# Reading a minibinder's interface with bacterial ATPase P

The target is a bacterial protein, ATPase P, possibly represented here by just one domain. The site is a stretch of exposed strand edge with helices on either side, approached by a helical minibinder of 89 residues.

Target sequence: MITASVPGWGDLSIEYLLIDFNGTAAYDGKFKERVPALLAEISKQAKVIVITADTYGTVEKETAAAGLSVVTVDESESGEDKARVVRELGPEKVAAIGNGANDAAMFREAALGIAVIGEEGCATSALKEADVVVTDVVRALEMFLHPERLVATLRD

Starting binder: SEEEKKKKHKEKVRENEEEYSEILMEMGKEQGIDEKIAQYLINNLFLYFILPLTGLGEKQLEQIESVENPAELKFALDAKEKLEELLNQ

Predicted starting complex, target first:
């Protein structure tokens, strides 16, 4: 469990980290270089779940090689599917990272939403619902290993 | 009811995941399964029990059962059977 007490914002007690694949954790259907190692380190304290519609068809191979969980959602209902996963896990226990319009609903429901403006860009609907914005997914992942950075960013 | 049983199993997995993972990882080691592959299969098996009410849990089971390597598939099925045994204690 990853915890943070954020003055003026609230308390976090994260049991689950949901992270989108393409455009967030991955580029060209492969994990970005440092991402698998950072996710493995986070997994010592929270449950990491890659959650994706997987438009490149590579997510199962990449997650299996990294030993990571994956939930593949229906492409036609991907935003609502992601939100249902957040609700079933317990919204107060979930942090979510993504870049796509289909991440907006899970950001709205999760305790913490982090939008990534990376190589594939970030949908403004996702950006609008996020609590934190980063320009490199590595920085988002590092916040879970160094919660003081998250506190400093969110405190009022 | 069937929903109540699913909720009970979900709660047991969440409460005991570390203990169950240790048991299932040891099974994988004894069967000679690569550590990363074993962790992947066990984690997806836990998701099958954690997400029963979304309908997405069936996709997790399909991923597990579609594994092409015969030794990995045998391990996955043995692990599922063992976990079901633990959940019904």
């Amino acid at each position: 469990m990853i915890t943070a007490s954020v003055p003026g914002w609230g308390d976090l007690s994260i049991e689950y980290l949901l992270i989108d694949f393409n455009g967030t954790a991955a580029y060209d259907g492969k994990f970005k270089e440092r991402v698998p190692a950072l996710l493995a380190e986070i997994s010592k304290q929270a449950k990491v779940i890659v959650i994706t519609a997987d438009t490149y068809g590579t997510v199962e191979k990449e997650t299996a090689a990294a030993g990571l969980s994956v939930v593949t959602v229906d492409e036609s209902e991907s935003g609502e599917d992601k939100a249902r996963v957040v609700r079933e896990l317990g919204p107060e226990k979930v942090a979510a990272i993504g870049n796509g319009a289909n991440d907006a609903a899970m950001f709205r429901e999760a305790a913490l939403g982090i939008a990534v403006i990376g190589e594939e860009g970030c949908a403004t609907s996702a950006l609008k619902e996020a609590d934190v914005v980063v320009t490199d997914v590595v920085r988002a992942l590092e916040m879970f290993l160094h919660p003081e950075r998250l506190v400093a960013t969110l405190r009022d | 009811s069937e929903e109540e049983k699913k909720k009970k199993h979900k709660e047991k997995v969440r409460e005991n995941e570390e203990e169950y993972s240790e048991i299932l990882m040891e099974m994988g080691k004894e069967q000679g399964i690569d550590e990363k592959i074993a962790q992947y299969l066990i984690n997806n098996l836990f998701l099958y029990f954690i997400l029963p009410l979304t309908g997405l849990g069936e996709k997790q089971l399909e991923q597990i059962e579609s594994v092409e390597n015969p030794a990995e598939l045998k391990f996955a099925l043995d692990a599922k059977e063992k976990l079901e045994e633990l959940l019904n204690q």

At the start, binder helix 2 runs past the target's T63, A64 and G67 to the strand edge around S69 and V70. The following loop rests on the target's E88 and L89, while helix 1 reaches its Y16, K47 and E88.

Every structure and binding outcome here comes from computation, not experiment. Each mutant is built from, and compared with, the best design so far, called the working design. All replacements are in the binder.

## L47T

Might L47T, in helix 2, be expected to weaken binding?

Prediction: No, it should bind far better.

Leucine lies against the target's I49, whereas threonine hydrogen-bonds to its S69. Binder N44 also gains a bond to S69, and binder I50 settles against the target's K47 and L89. A small hydroxyl-bearing side chain seems to suit this polar spot. The mutant becomes the working design.

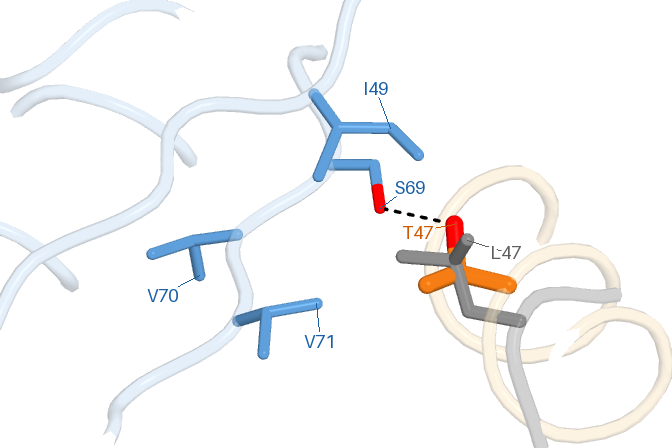
L47T near target I49, S69, V70 and V71, with the old side chain gray, the new one orange and target residues blue. The close-ups each come from a single predicted structure, whose polar contacts are dashed; some don't hold up in repeat predictions, and the text doesn't count them.

## L51K and Q63I

Is L51K with Q63I a gain, a loss or neutral for binding?

Prediction: A large loss.

Loop residue L51 normally nestles among the target's V85, E88 and L89, and Q63 in helix 3 hydrogen-bonds to the target's T72 and V70 backbone. The mutant has no reliable placement. Charging a hydrophobic contact or removing a bonding amide could each be responsible. Neither replacement is kept.

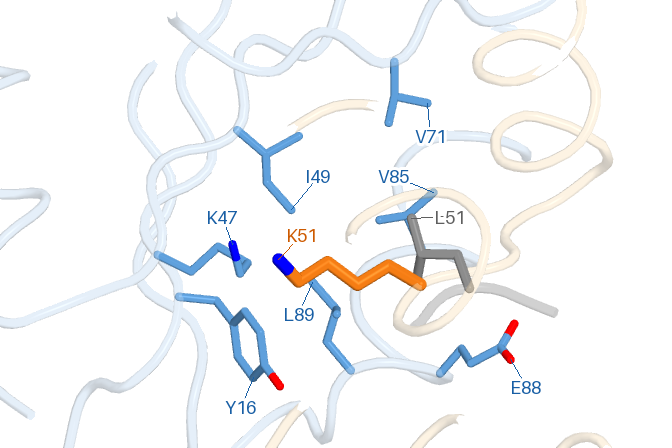
L51K, overlaid on the earlier design's pose, near target V85, E88 and L89.

## E17Q, L53I and Q60N

Would E17Q, L53I and Q60N together raise or lower binding?

Prediction: Lower it, most likely.

Neutralizing E17 in helix 1 removes a salt bridge to the target's K47. I53 preserves the loop's contacts with target E88, and N60 still reaches the target's V70 backbone, but binder N44 loses its bonds to the strand edge. These losses may matter, though no single replacement can be blamed. The working design stands.

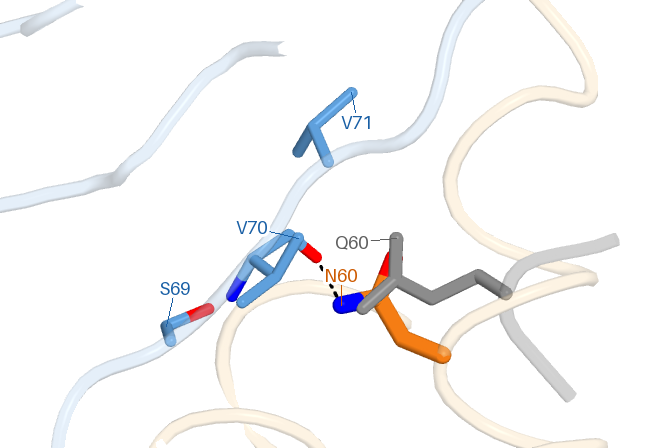
Q60N beside target S69, V70 and V71.

## Y40L, L51R and Q60L

Suppose Y40L, L51R and Q60L are present: is this a poorer binder?

Prediction: Yes, a much poorer one.

No dependable complex emerges. The replacements remove the ring covering the target's T63, A64 and G67, put a charge beside its V85 and L89, and eliminate an amide bonded to its V70 backbone. Any of these could be costly, and all are discarded.

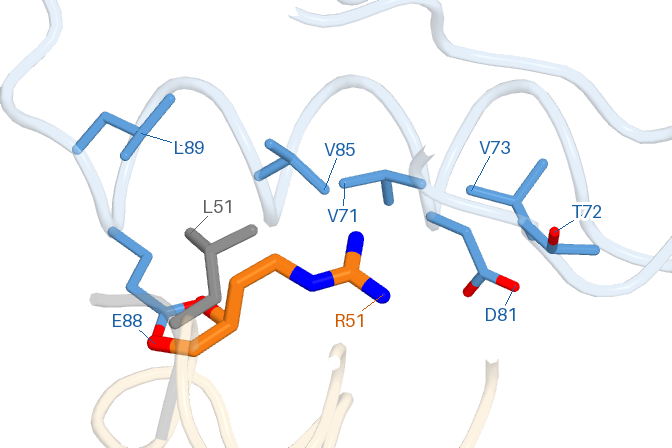
L51R near target V71, V85, E88 and L89.

## R14M, T47I and L53N

Where does the mutant with R14M, T47I and L53N land relative to the working design?

Prediction: Below it.

M14 touches the target's Y16 but lacks arginine's hydrogen bond to it and salt bridge to target E15. N53 bonds to target E88. I47 contacts the target's K47, I49 and S69, yet neither it nor binder N44 now bonds to S69, a plausible part of the cost. Nothing carries forward.

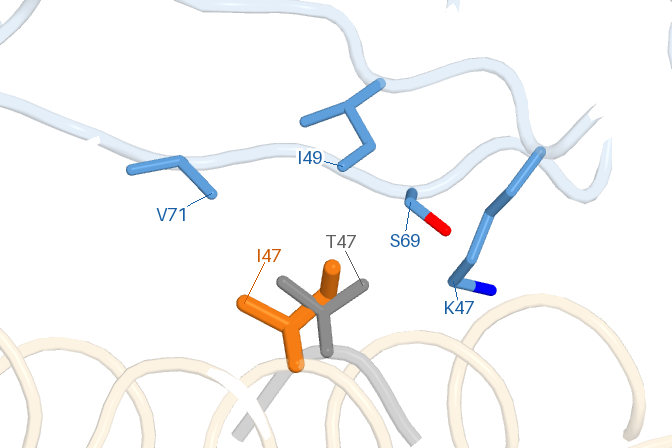
T47I among target K47, I49, S69 and V71.

## Q63K

How does Q63K alter recognition of the target?

Prediction: Recognition worsens.

Lysine keeps the hydrogen bond to target T72 and adds a salt bridge to target E60, but loses the bond to the V70 backbone. An exposed ion pair competes with water and apparently cannot repay the loss of a well-placed amide. Q63 stays.

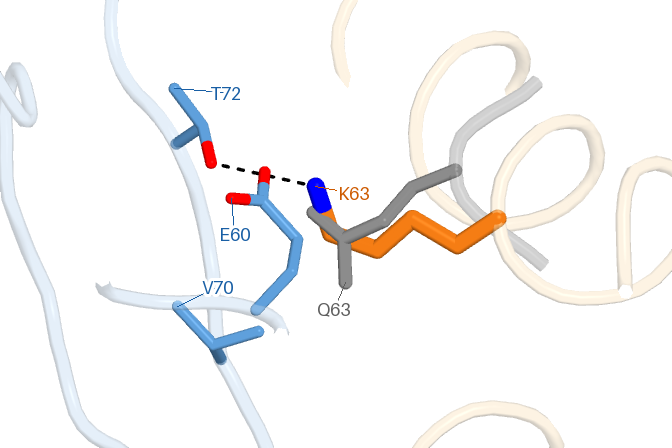
Q63K with target E60, V70 and T72.

## Y40L and N44L

Might Y40L with N44L be expected to bind more poorly?

Prediction: Yes, far more poorly.

The binder's position becomes uncertain. Both replacements lie in helix 2, where Y40 covers the target's A64 region and N44 bonds to its S69 and V70 backbone. Leucine offers neither a broad ring nor a polar tip, although the two effects cannot be separated here. Both are dropped.

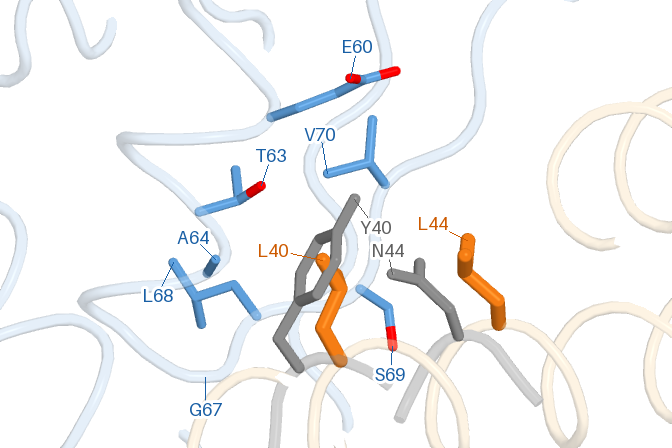
Y40L and N44L facing target T63, A64, G67, S69 and V70.

## K10Y and Q39Y

Do K10Y and Q39Y amount to a gain, a loss or no change?

Prediction: A large loss.

In the working design, K10 in helix 1 bonds to the target's E88 backbone, and Q39 in helix 2 lies against its G67. With tyrosines there, no convincing arrangement appears. Stiff rings may fit poorly where flexible chains sit, but that is conjecture. The working design is unchanged.

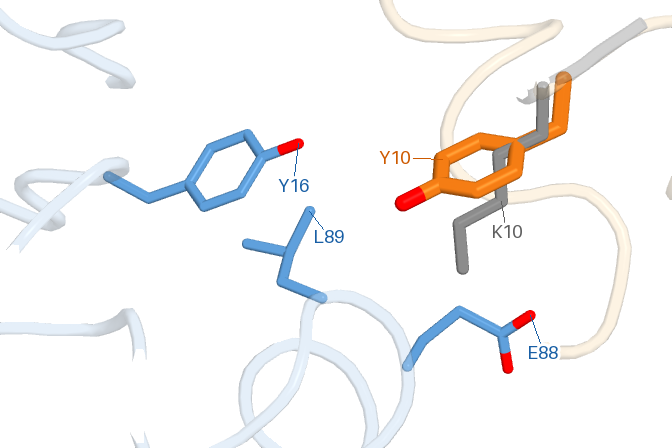
K10Y near target Y16, E88 and L89.

## N43L

Would N43L be expected to raise or lower binding?

Prediction: Lower it, most likely.

Leucine still touches the target's S69 but cannot make asparagine's hydrogen bond to its G67 backbone. Binder Q39 picks up a bond to that backbone, while binder I50 loses its packing. Similar size seems insufficient without the amide, so N43 remains.

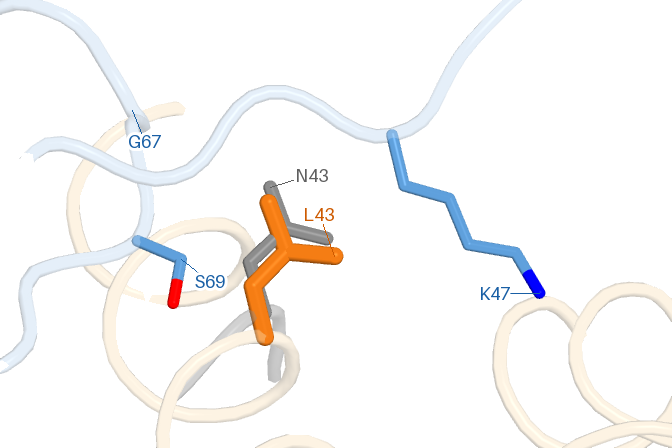
N43L beside target K47, G67 and S69.

## N44L and K59T

Suppose the binder carries N44L and K59T: does binding suffer?

Prediction: Yes, severely.

L44 only grazes the target's V70, forfeiting the bonds to that backbone and to S69. In helix 3, the shorter T59 scarcely reaches target T72, which lysine rests against. Leaving the strand edge short of polar partners is a likely cost, though K59T may contribute. Neither is retained.

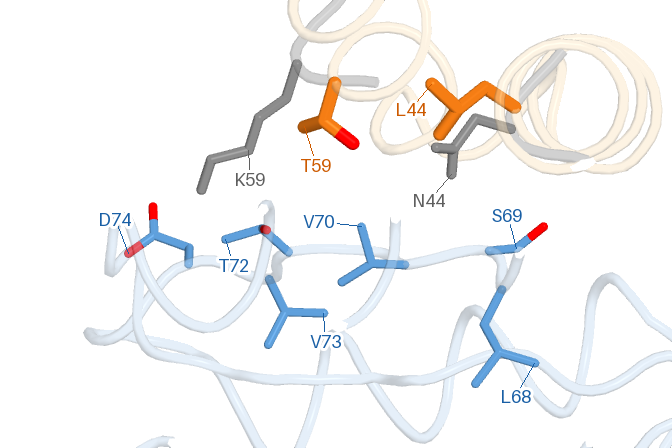
N44L and K59T along target S69, V70 and T72.

## K10P

Where does K10P fall relative to the working design?

Prediction: Far below it.

Lysine's bond to the target's E88 backbone disappears, and proline makes no lasting contact. Proline also lacks the backbone NH that a helix relies on, so distortion of helix 1 may add to the cost. K10 stays.

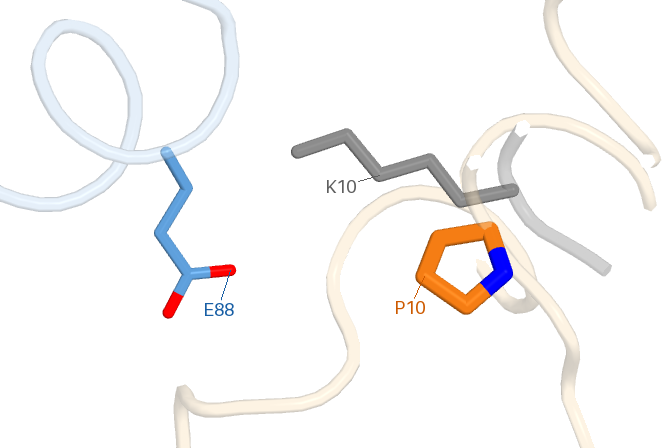
K10P opposite target E88.

## K10N, N43D and L53Y

How do K10N, N43D and L53Y change recognition?

Prediction: Recognition worsens sharply.

No trustworthy bound structure results. N10 has less reach toward target E88, and Y53 adds bulk beside that residue. D43 cannot donate the side-chain hydrogen bond that asparagine offers the target's G67 backbone. These are candidate explanations only, and the mutant is set aside.

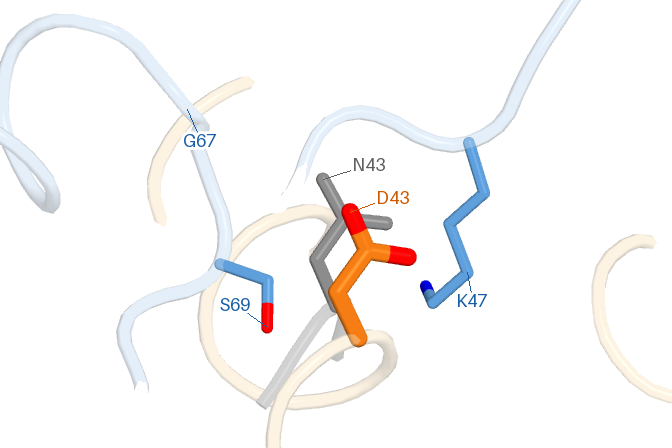
N43D near target K47, G67 and S69.

## T47V

Might T47V be expected to weaken binding?

Prediction: Yes, much weaker binding is expected.

Valine has nearly threonine's shape, with a methyl in place of the hydroxyl. It touches the target's I49, as the original leucine does, and the bonds from binder positions 44 and 47 to target S69 both vanish. This close comparison suggests that threonine's advantage lies in its hydroxyl more than its size. T47 stays.

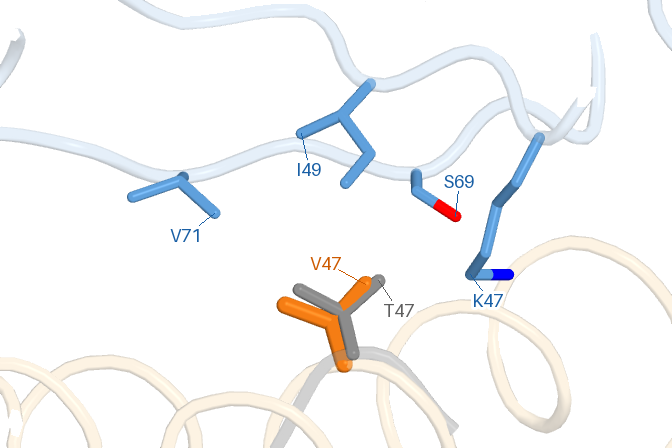
T47V among target K47, I49, S69 and V71.

## K10Q, N44I and L53F

Is the combination of K10Q, N44I and L53F a gain, a loss or neutral?

Prediction: A loss.

Q10 still hydrogen-bonds to target E88, and F53 preserves leucine's packing and backbone bond there. I44, however, loses steady contact with the target, including the bonds to S69 and V70. It is the likeliest cause, although it is not tested alone. The working design holds.

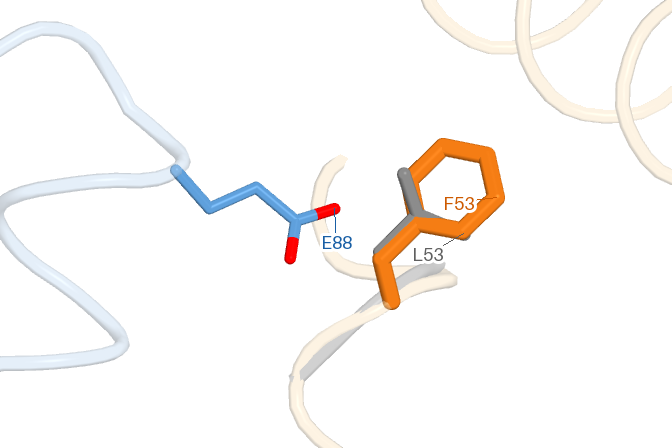
L53F against target E88.

## R14M, T54P and Q60F

Would R14M, T54P and Q60F raise or lower binding?

Prediction: Lower it greatly, most likely.

The mutant finds no well-defined position. M14 cannot reproduce arginine's polar links to target E15 and Y16, P54 removes the backbone NH from a residue bonded to target E88, and F60 has no amide for the target's V70 backbone. Their separate effects are unknown, and the mutant is not adopted.

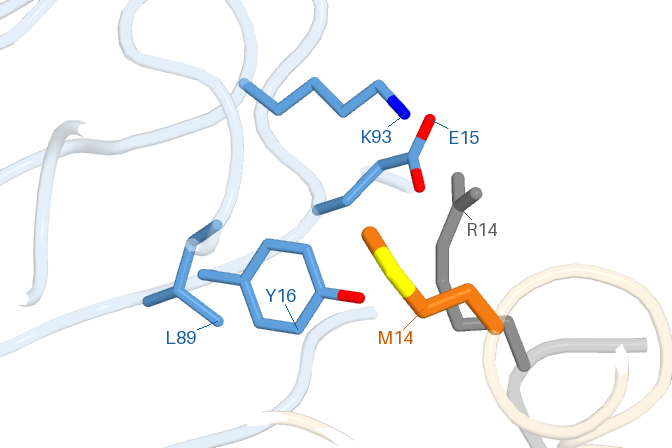
R14M near target E15, Y16, L89 and K93.

## N43T and T47W

Suppose N43T and T47W are introduced: is the binder poorer?

Prediction: Yes, far poorer.

The complex cannot be modelled with confidence. T43 may be too short to bond to the target's G67 backbone, while W47 puts a large ring where a hydroxyl meets its S69. Crowding and lost hydrogen bonds are both plausible. N43 and T47 remain.

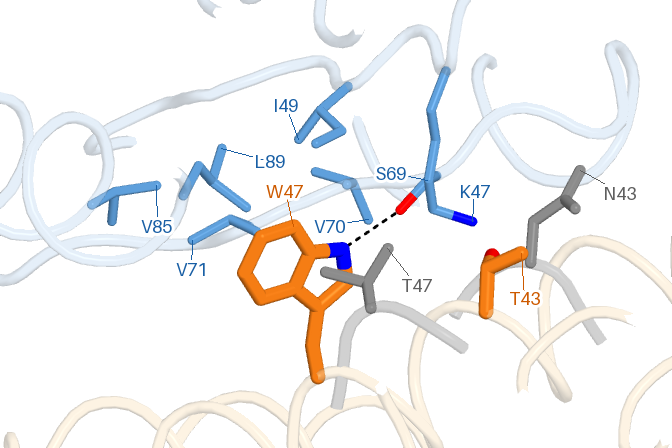
T47W and N43T near target K47, I49, S69 and V71.

## I50K and L77K

Where does I50K with L77K land against the working design?

Prediction: Above it.

At the end of helix 2, I50 touches the target's K47 and L89. K50 instead lies against target Y16, which loses its hydrogen bond from binder R14. Position 77, in helix 4, has no persistent target contact before or after. The contacts do not clearly explain the gain or assign the credit. Both replacements enter the working design.

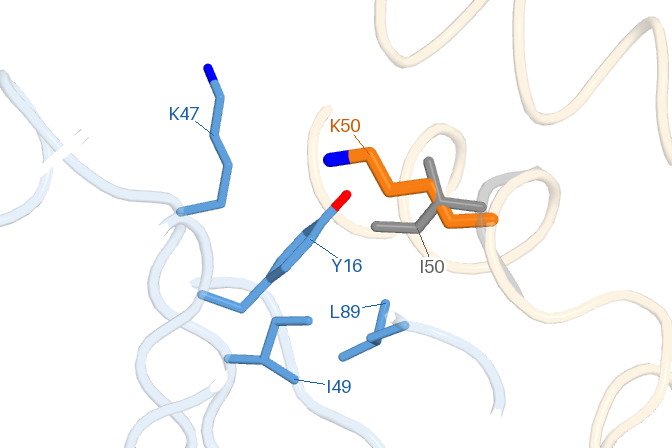
I50K with target Y16, K47, I49 and L89.

## L53I, T54P and G57H

How do L53I, T54P and G57H affect recognition?

Prediction: Recognition improves.

I53 gives up a backbone bond to target E88 but now packs across R84, V85 and E88, the patch that binder T54 otherwise covers. P54 loses steady target contact, and position 57 in helix 3 has none as either glycine or histidine. Binder L56 gains contact with target D81.

Proline may shape the loop so that isoleucine takes over the patch. L53I and T54P each appear separately in mutants predicted to bind worse, so context may matter. All three replacements are kept.

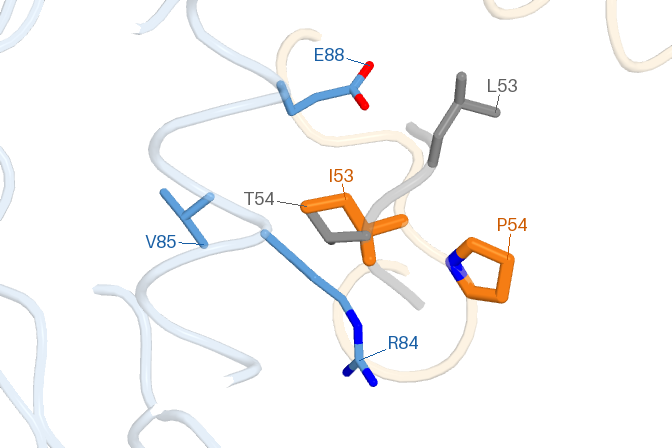
L53I and T54P beside target R84, V85 and E88.

## What this target wants from a binder

The best design overall carries L47T, I50K, L53I, T54P, G57H and L77K. It has a confidently modelled interface and is predicted to bind far better than the starting binder.

Its sequence: SEEEKKKKHKEKVRENEEEYSEILMEMGKEQGIDEKIAQYLINNLFTYFKLPIPGLHEKQLEQIESVENPAELKFAKDAKEKLEELLNQ

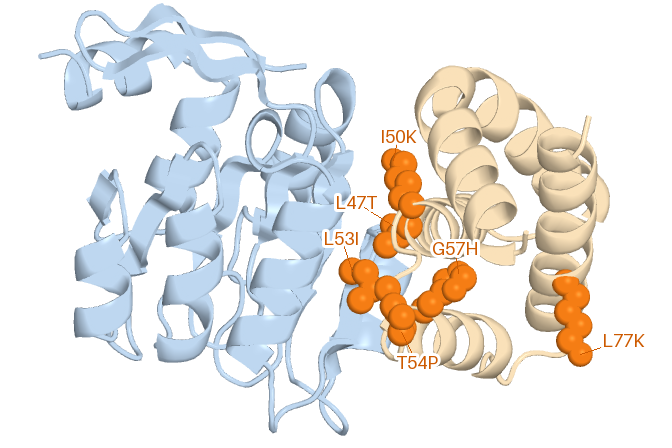
The whole final complex, with the target pale blue, the binder pale orange and side chains that differ from the start as orange spheres.

The predictions favor polar partners along the target's G67 to T72 stretch: a small hydroxyl at binder position 47 and amides at 43, 44, 60 and 63. Single replacements support T47, N43 and Q63, while the evidence for N44 and Q60 comes from combinations.

Around that polar center, the favored design packs binder Y40 over the target's A64 region, and hydrophobic L51 and I53 against the helix bearing target V85 and E88. Binder K10 and E17 supply complementary charges to target E88 and K47. Apart from K10, these positions are tested only in groups.

The predictions argue against hydrophobic substitutes for the strand-edge hydrogen bonds, lysine at binder position 63, proline at 10 and, less certainly, positive charge at 51.